# Nanobody design against a Cellvibrionales heavy metal-binding domain-containing protein

Target sequence (possibly one domain of the protein): MPFITDAQFADRTILRTIGVVQGSTVRSKSLPAELSSDHVTLPGAELVTFTADLSEARSQAVDRMKIQAFIQGANAVVSTHFNTSMIDLGATEILVYGTAVIVASPTI

Starting nanobody, numbered sequentially like the target: QVQLQESGGGLVQAGGSLRLSCVASGRISELYIMVWFRQAPGKERKFVAAISRDGGIYAESVKGRFTISRDNAKNTVHLQMNSLKPEDTAVYYCHSWGSSDDPIYWGKGTQVTVSS

Every structure and binding effect described here is a computational prediction, not a measurement.

## p.Asp54Asn

This change neutralizes the nanobody's Asp54 in CDR2, whose partners are unknown because the starting design cannot be placed reliably on the target. Our model estimates that binding is essentially unchanged. Placement remains uncertain, and the starting design stays the running best.

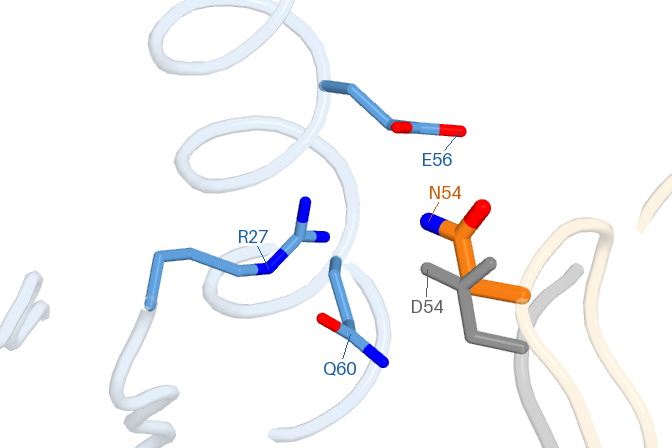
p.Asp54Asn near target Arg27, Glu56 and Gln60, with the old side chain gray, the new one orange and target residues blue. Dashes in these pictures mark polar contacts in a single prediction; the discussion ignores those that don't recur across predictions.

## p.Ile57Leu

CDR2's Ile57, also without known partners, becomes its isomer leucine. According to the prediction, this variant binds much like the running best. Moving the branch point brings no defined interface, so Ile57 stays.

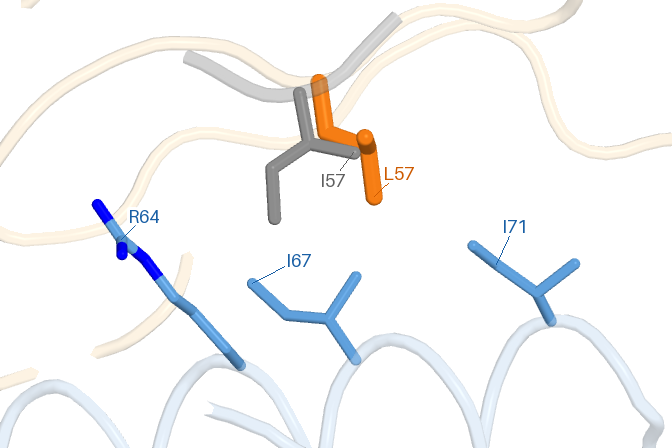
p.Ile57Leu with target Arg64, Ile67 and Ile71.

## p.His95Leu, p.Trp97Tyr, p.Asp101Tyr and p.Ile104Gln

Four CDR3 residues with no assigned contacts change together. With these applied, predicted binding is reduced. The position on the target is still unresolved, so no single change can be blamed, and all are dropped.

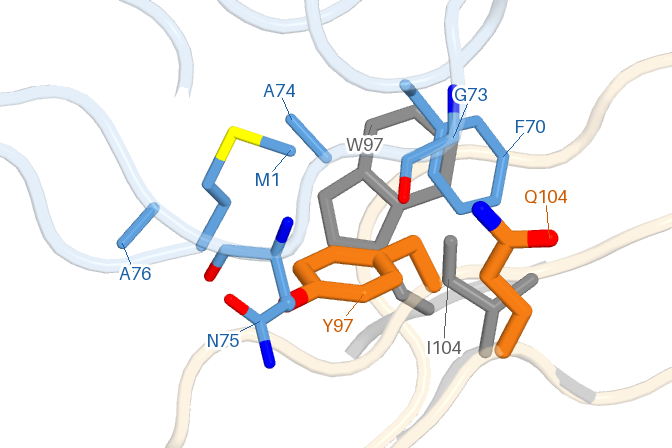
p.Trp97Tyr and p.Ile104Gln near target Met1, Phe70 and Asn75, with the old binder overlaid on the new pose.

## p.Glu30Asp and p.Asp101Ile

This candidate shortens an acid in CDR1 and makes one in CDR3 hydrophobic, neither having known partners. Our model estimates about the same binding. No dependable contacts emerge, and neither change is kept.

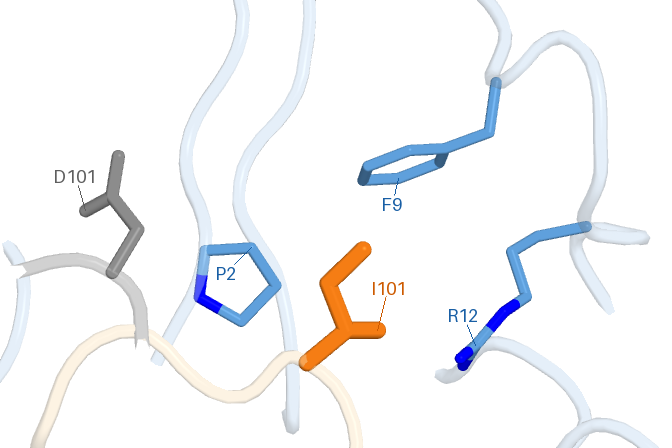
p.Asp101Ile near target Pro2, Phe9 and Arg12, with the old binder overlaid on the new pose.

## p.Tyr32Phe, p.Ser52Val, p.Ile57Val and p.Ile104Val

Two hydroxyls are removed and two isoleucines shortened across the three CDRs, at sites with undetermined contacts. The variant is predicted to bind worse than the running best. There is no trustworthy interface to explain why, and the set is discarded.

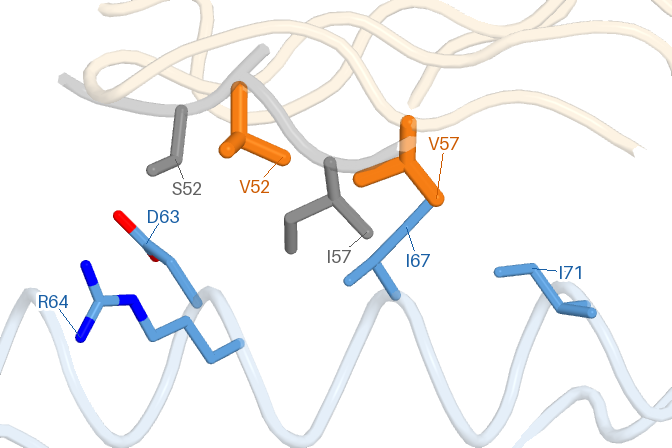
p.Ser52Val and p.Ile57Val with target Asp63, Arg64, Ile67 and Ile71.

## p.Ile33Tyr and p.Trp97Leu

CDR1 gains an aromatic ring and CDR3 loses one, at positions with no established partners. With both applied, modelled binding is reduced. Docking stays ambiguous, the two effects cannot be separated, and neither change is retained.

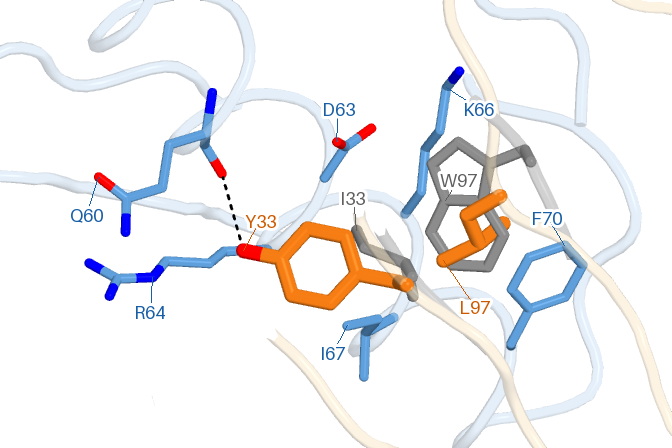
p.Ile33Tyr and p.Trp97Leu near target Asp63, Lys66, Ile67 and Phe70, with the old binder overlaid on the new pose.

## p.Ala50Trp and p.Asp54Ser

In CDR2, where contacts are still unknown, a small alanine becomes bulky and an acid becomes neutral. Our model estimates that the pair diminishes binding. Crowding by tryptophan is conceivable, but no reliable structure supports it. Both are dropped.

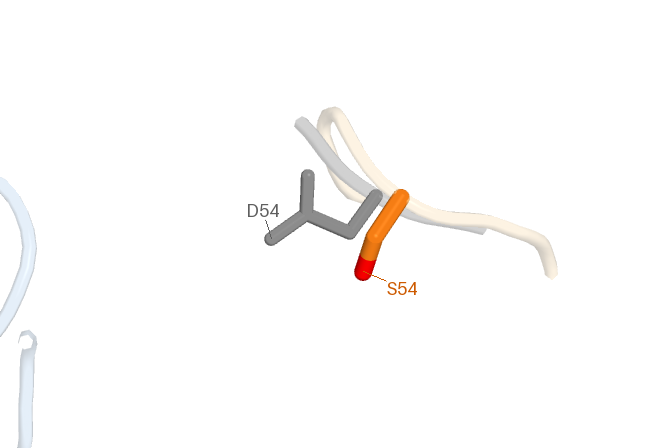
p.Ala50Trp's companion change, p.Asp54Ser, with the old binder overlaid on the new pose and no target residue close enough to draw.

## p.Ile33His

CDR1's Ile33, with no assigned partner, becomes a polar ring. According to the prediction, this variant binds worse than the running best. Contacts remain unresolved, but since the tyrosine candidate also lost ground, the site may prefer an aliphatic side chain. Ile33 stays.

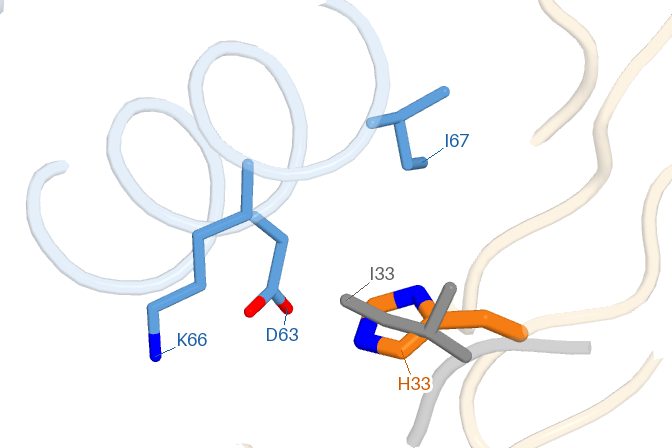
p.Ile33His with target Asp63, Lys66 and Ile67.

## p.Asp101Ser and p.Ile104Val

Two CDR3 side chains of unknown role shrink, one losing its charge. With these applied, predicted binding is roughly maintained. The nanobody still finds no definite site, and the running best stands.

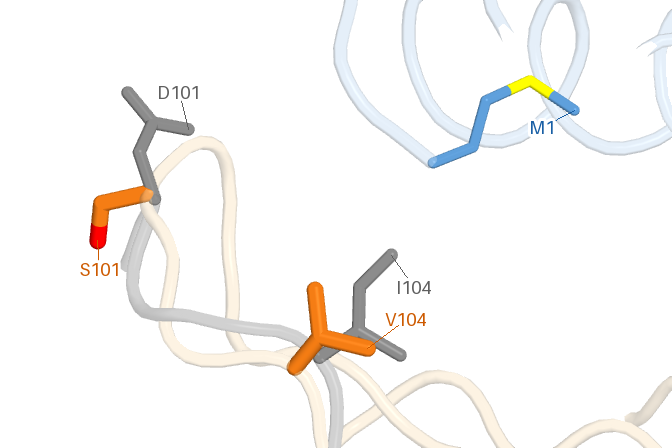
p.Asp101Ser and p.Ile104Val near target Met1, with the old binder overlaid on the new pose.

## p.Asp54Ser

The serine change in CDR2 now comes alone, with Asp54's partners still undefined. Our model estimates no real change in binding. No clear interface appears and serine is not kept, but the result points to Trp50 as the likely liability in the earlier pair.

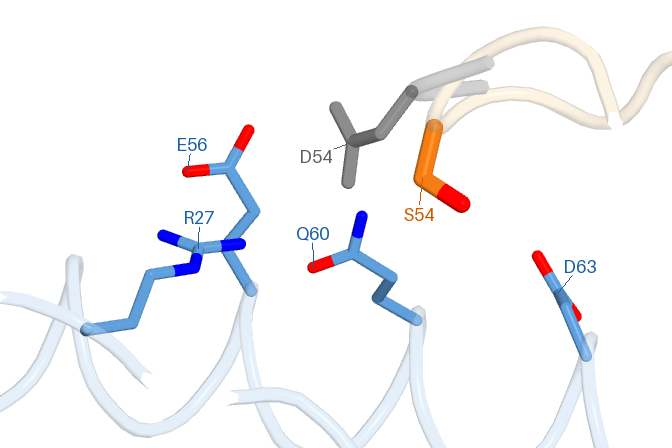
p.Asp54Ser with target Arg27, Glu56, Gln60 and Asp63.

## p.Trp97Gly and p.Ser100Tyr

CDR3 loses a large ring at 97 and gains one at 100, neither old residue having known contacts. According to the prediction, this variant binds far better than the running best, and it takes over.

The nanobody now has a credible position. Its Gly97 backbone hydrogen-bonds to target Lys66, while Tyr100 only grazes target Phe3. Removing tryptophan may let the loop approach the helix bearing Lys66, although neither change is tested alone.

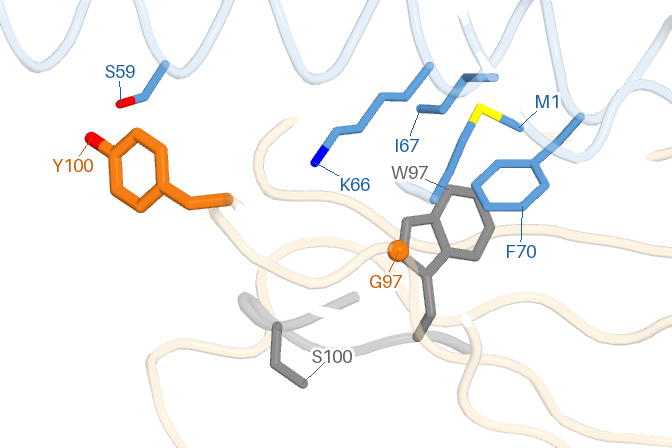
p.Trp97Gly and p.Ser100Tyr with target Met1, Lys66, Ile67 and Phe70.

## p.Arg53Lys and p.Ser99Arg

CDR2's Arg53 forms a salt bridge with target Asp63, rests against target Ser59 and hydrogen-bonds to that serine's backbone. CDR3's Ser99 brushes target Lys66. With both replaced, predicted binding is reduced, so neither change is kept.

The nanobody shifts, Lys53 holds no lasting contact, and Arg99 merely skims target Ser59 and Lys66. Lysine may be unable to reproduce arginine's multidirectional hydrogen bonding, and a positive charge beside target Lys66 could also hurt.

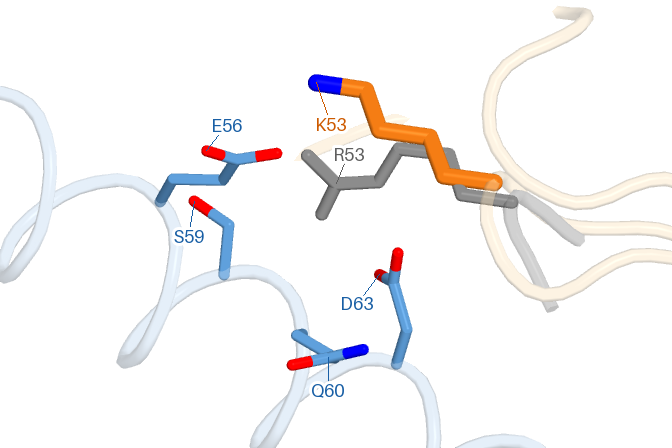
p.Arg53Lys with target Glu56, Ser59, Gln60 and Asp63.

## p.Gly98Asp, p.Ser99Asp, p.Asp101Thr and p.Pro103Asp

In CDR3, Gly98 makes a backbone hydrogen bond to target Lys66, which Ser99 brushes. Asp101 has no stable partner, and Pro103 grazes target Arg12. Our model estimates that the four changes boost binding, making this the running best.

Asp103 forms a salt bridge with target Arg12 and leans on target Pro2. Asp98 and Asp99 lightly touch target Lys66 and Met1 respectively, and Thr101 remains unengaged. Extra negative charge plausibly suits this basic patch, but credit belongs to the group.

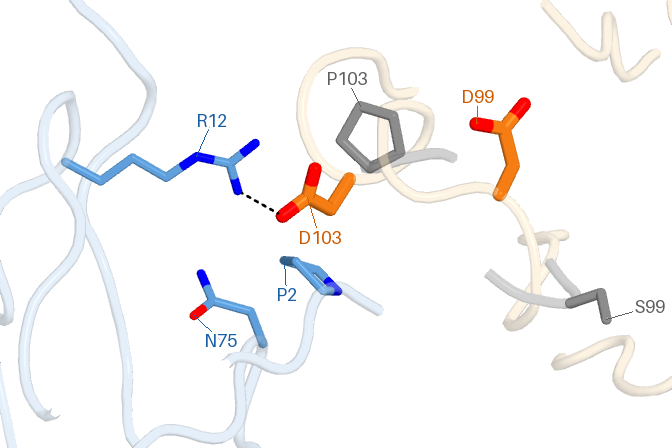
p.Pro103Asp and p.Ser99Asp near target Pro2, Arg12 and Asn75, with the old binder overlaid on the new pose.

## p.Val35Asp

CDR1's Val35 sits against target Phe70. The aspartate variant is predicted to bind far worse than the running best, and it is dropped. The complex loses its defined arrangement, probably because burying a carboxylate against a nonpolar ring costs hydration and offers no compensating charge.

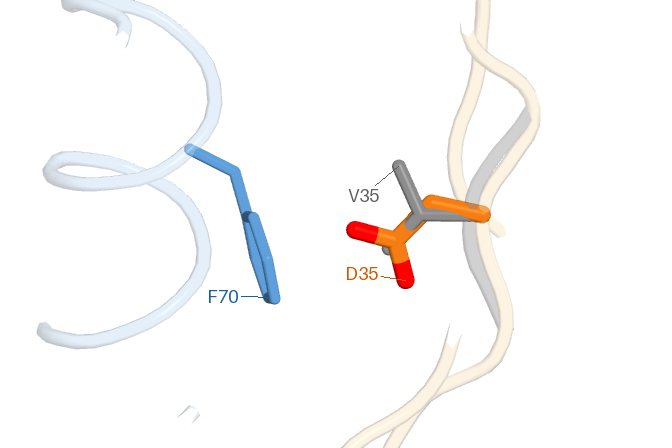
p.Val35Asp beside target Phe70, with the variant overlaid on the earlier design's pose.

## p.Asp54His, p.His95Gly, p.Asp98Glu and p.Asp99Leu

CDR2's Asp54 hydrogen-bonds to target Gln60 and forms a salt bridge with target Arg64. In CDR3, His95 lies against target Phe70, while Asp98 and Asp99 graze target Lys66 and Met1. With all four changed, modelled binding is sharply reduced, and none is kept.

No reliable placement survives. Losing both a salt bridge and a ring contact could explain this, though the individual costs are unknown.

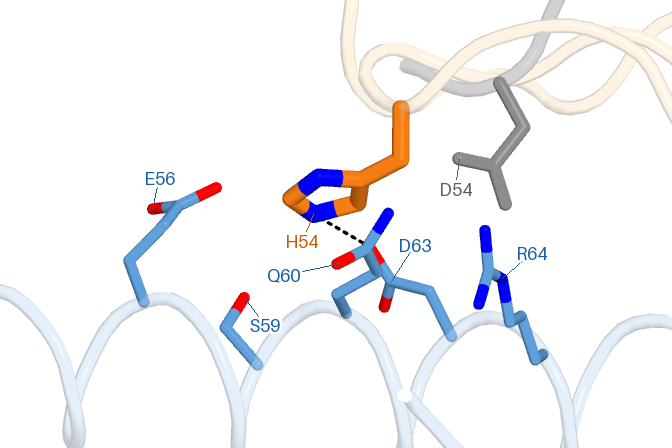
p.Asp54His with target Gln60, Asp63 and Arg64.

## p.Asp98Leu

CDR3's Asp98, in slight contact with target Lys66, becomes hydrophobic. Our model estimates that this greatly diminishes binding, so Asp98 stays.

Leu98 makes a backbone-to-backbone hydrogen bond with target Met1. However, the nanobody's Phe47 leaves target Phe70, and its Asp103 loses both target Pro2 and the Arg12 salt bridge. Aspartate may support the loop's shape or charge balance more than its light contact suggests.

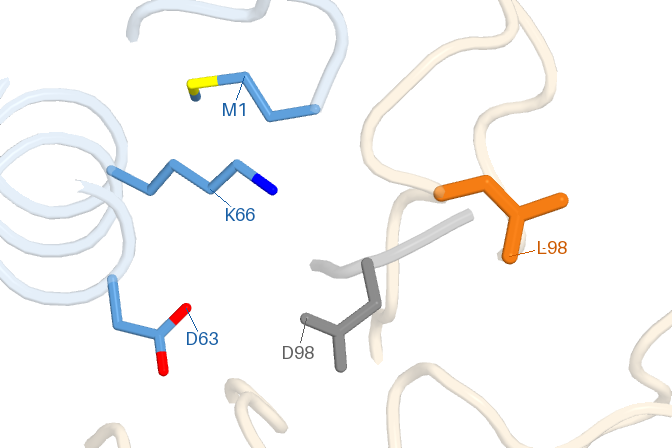
p.Asp98Leu with target Met1, Asp63 and Lys66.

## p.Asp102Gly

CDR3's Asp102, which just reaches target Met1, loses its side chain. According to the prediction, this variant binds better than the running best and replaces it.

Gly102's backbone hydrogen-bonds to target Asn75, and the nanobody shifts. Its Phe37 moves from target Phe70 to Ile71, Ala50 meets target Ile67, and Ser52 meets target Asp63. Its Phe47 and Arg53 give up packing against target Phe70 and Ser59 respectively. Glycine's flexibility probably lets the loop settle differently.

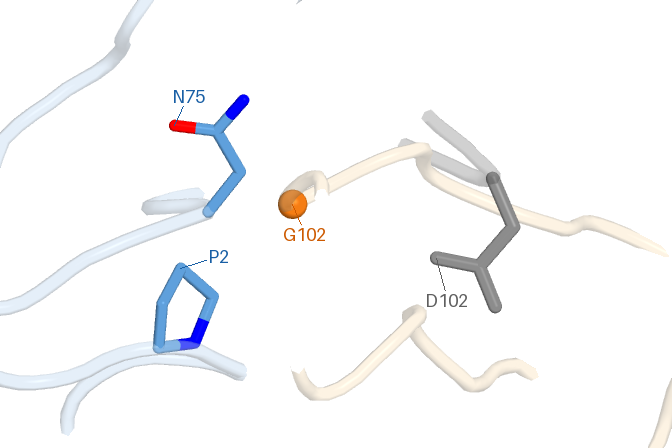
p.Asp102Gly near target Pro2 and Asn75, with the old binder overlaid on the new pose.

## p.Ser52Arg, p.Asp54Leu, p.Gly97Glu and p.Asp99Met

In CDR2, Ser52 touches target Asp63, and Asp54 rests on target Gln60, close to Asp63's like charge. In CDR3, Gly97 skims target Met1 and Phe70, while Asp99 forms a salt bridge with target Lys66 and hydrogen-bonds to the target's Met1 backbone. With these changes applied, predicted binding falls steeply, and all are dropped.

The docking becomes uncertain again. Crowding at 52 and 97 or the lost salt bridge could each contribute.

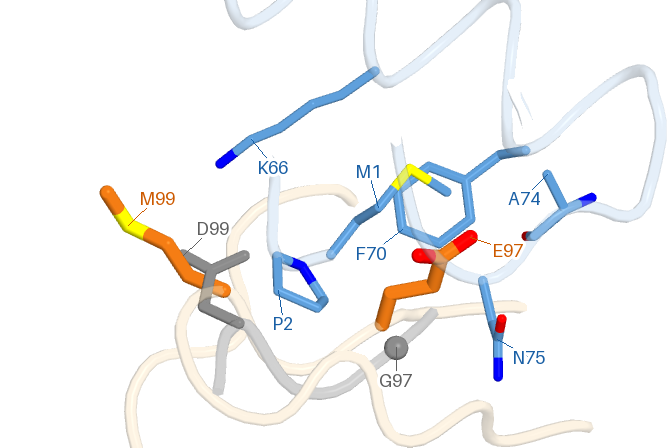
p.Asp99Met and p.Gly97Glu near target Met1, Lys66 and Phe70, with the variant overlaid on the earlier design's pose.

## The overall best and what this target wants

The best design is the p.Asp102Gly candidate, which also carries p.Trp97Gly, p.Gly98Asp, p.Ser99Asp, p.Ser100Tyr, p.Asp101Thr and p.Pro103Asp. It is predicted to bind far better than the start, with moderate confidence in the interface.

Its sequence: QVQLQESGGGLVQAGGSLRLSCVASGRISELYIMVWFRQAPGKERKFVAAISRDGGIYAESVKGRFTISRDNAKNTVHLQMNSLKPEDTAVYYCHSGDDYTGDIYWGKGTQVTVSS

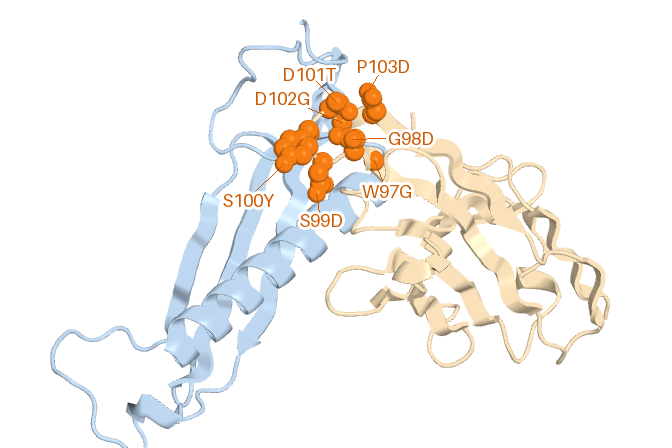
The final complex, with the target pale blue, the binder pale orange and side chains that differ from the start as orange spheres.

The predictions favor a largely nonpolar face against the target's helical Ile67, Phe70 and Ile71. The nanobody supplies Ile33, Val35, Ala50 and His95, plus framework Phe37 and Phe47. Beside that patch, they favor opposite charges: binder Arg53 for target Asp63, and binder Asp99 for target Lys66.

In CDR3, they favor glycine at 97 and 102 and aspartate at 98. This loop works largely through its backbone, with hydrogen bonds from Asp98 to target Met1, Tyr100 and Thr101 to target Arg12, and Gly102 to target Asn75. Binder Asp103 ends up hydrogen-bonding to target Ser105 rather than pairing with Arg12.

The clearest things to avoid in the binder, according to single-change predictions, are aspartate at 35, leucine at 98 and histidine at 33. Combined changes also hint against bulk at 50 and 97 and against replacing Arg53 or Asp99.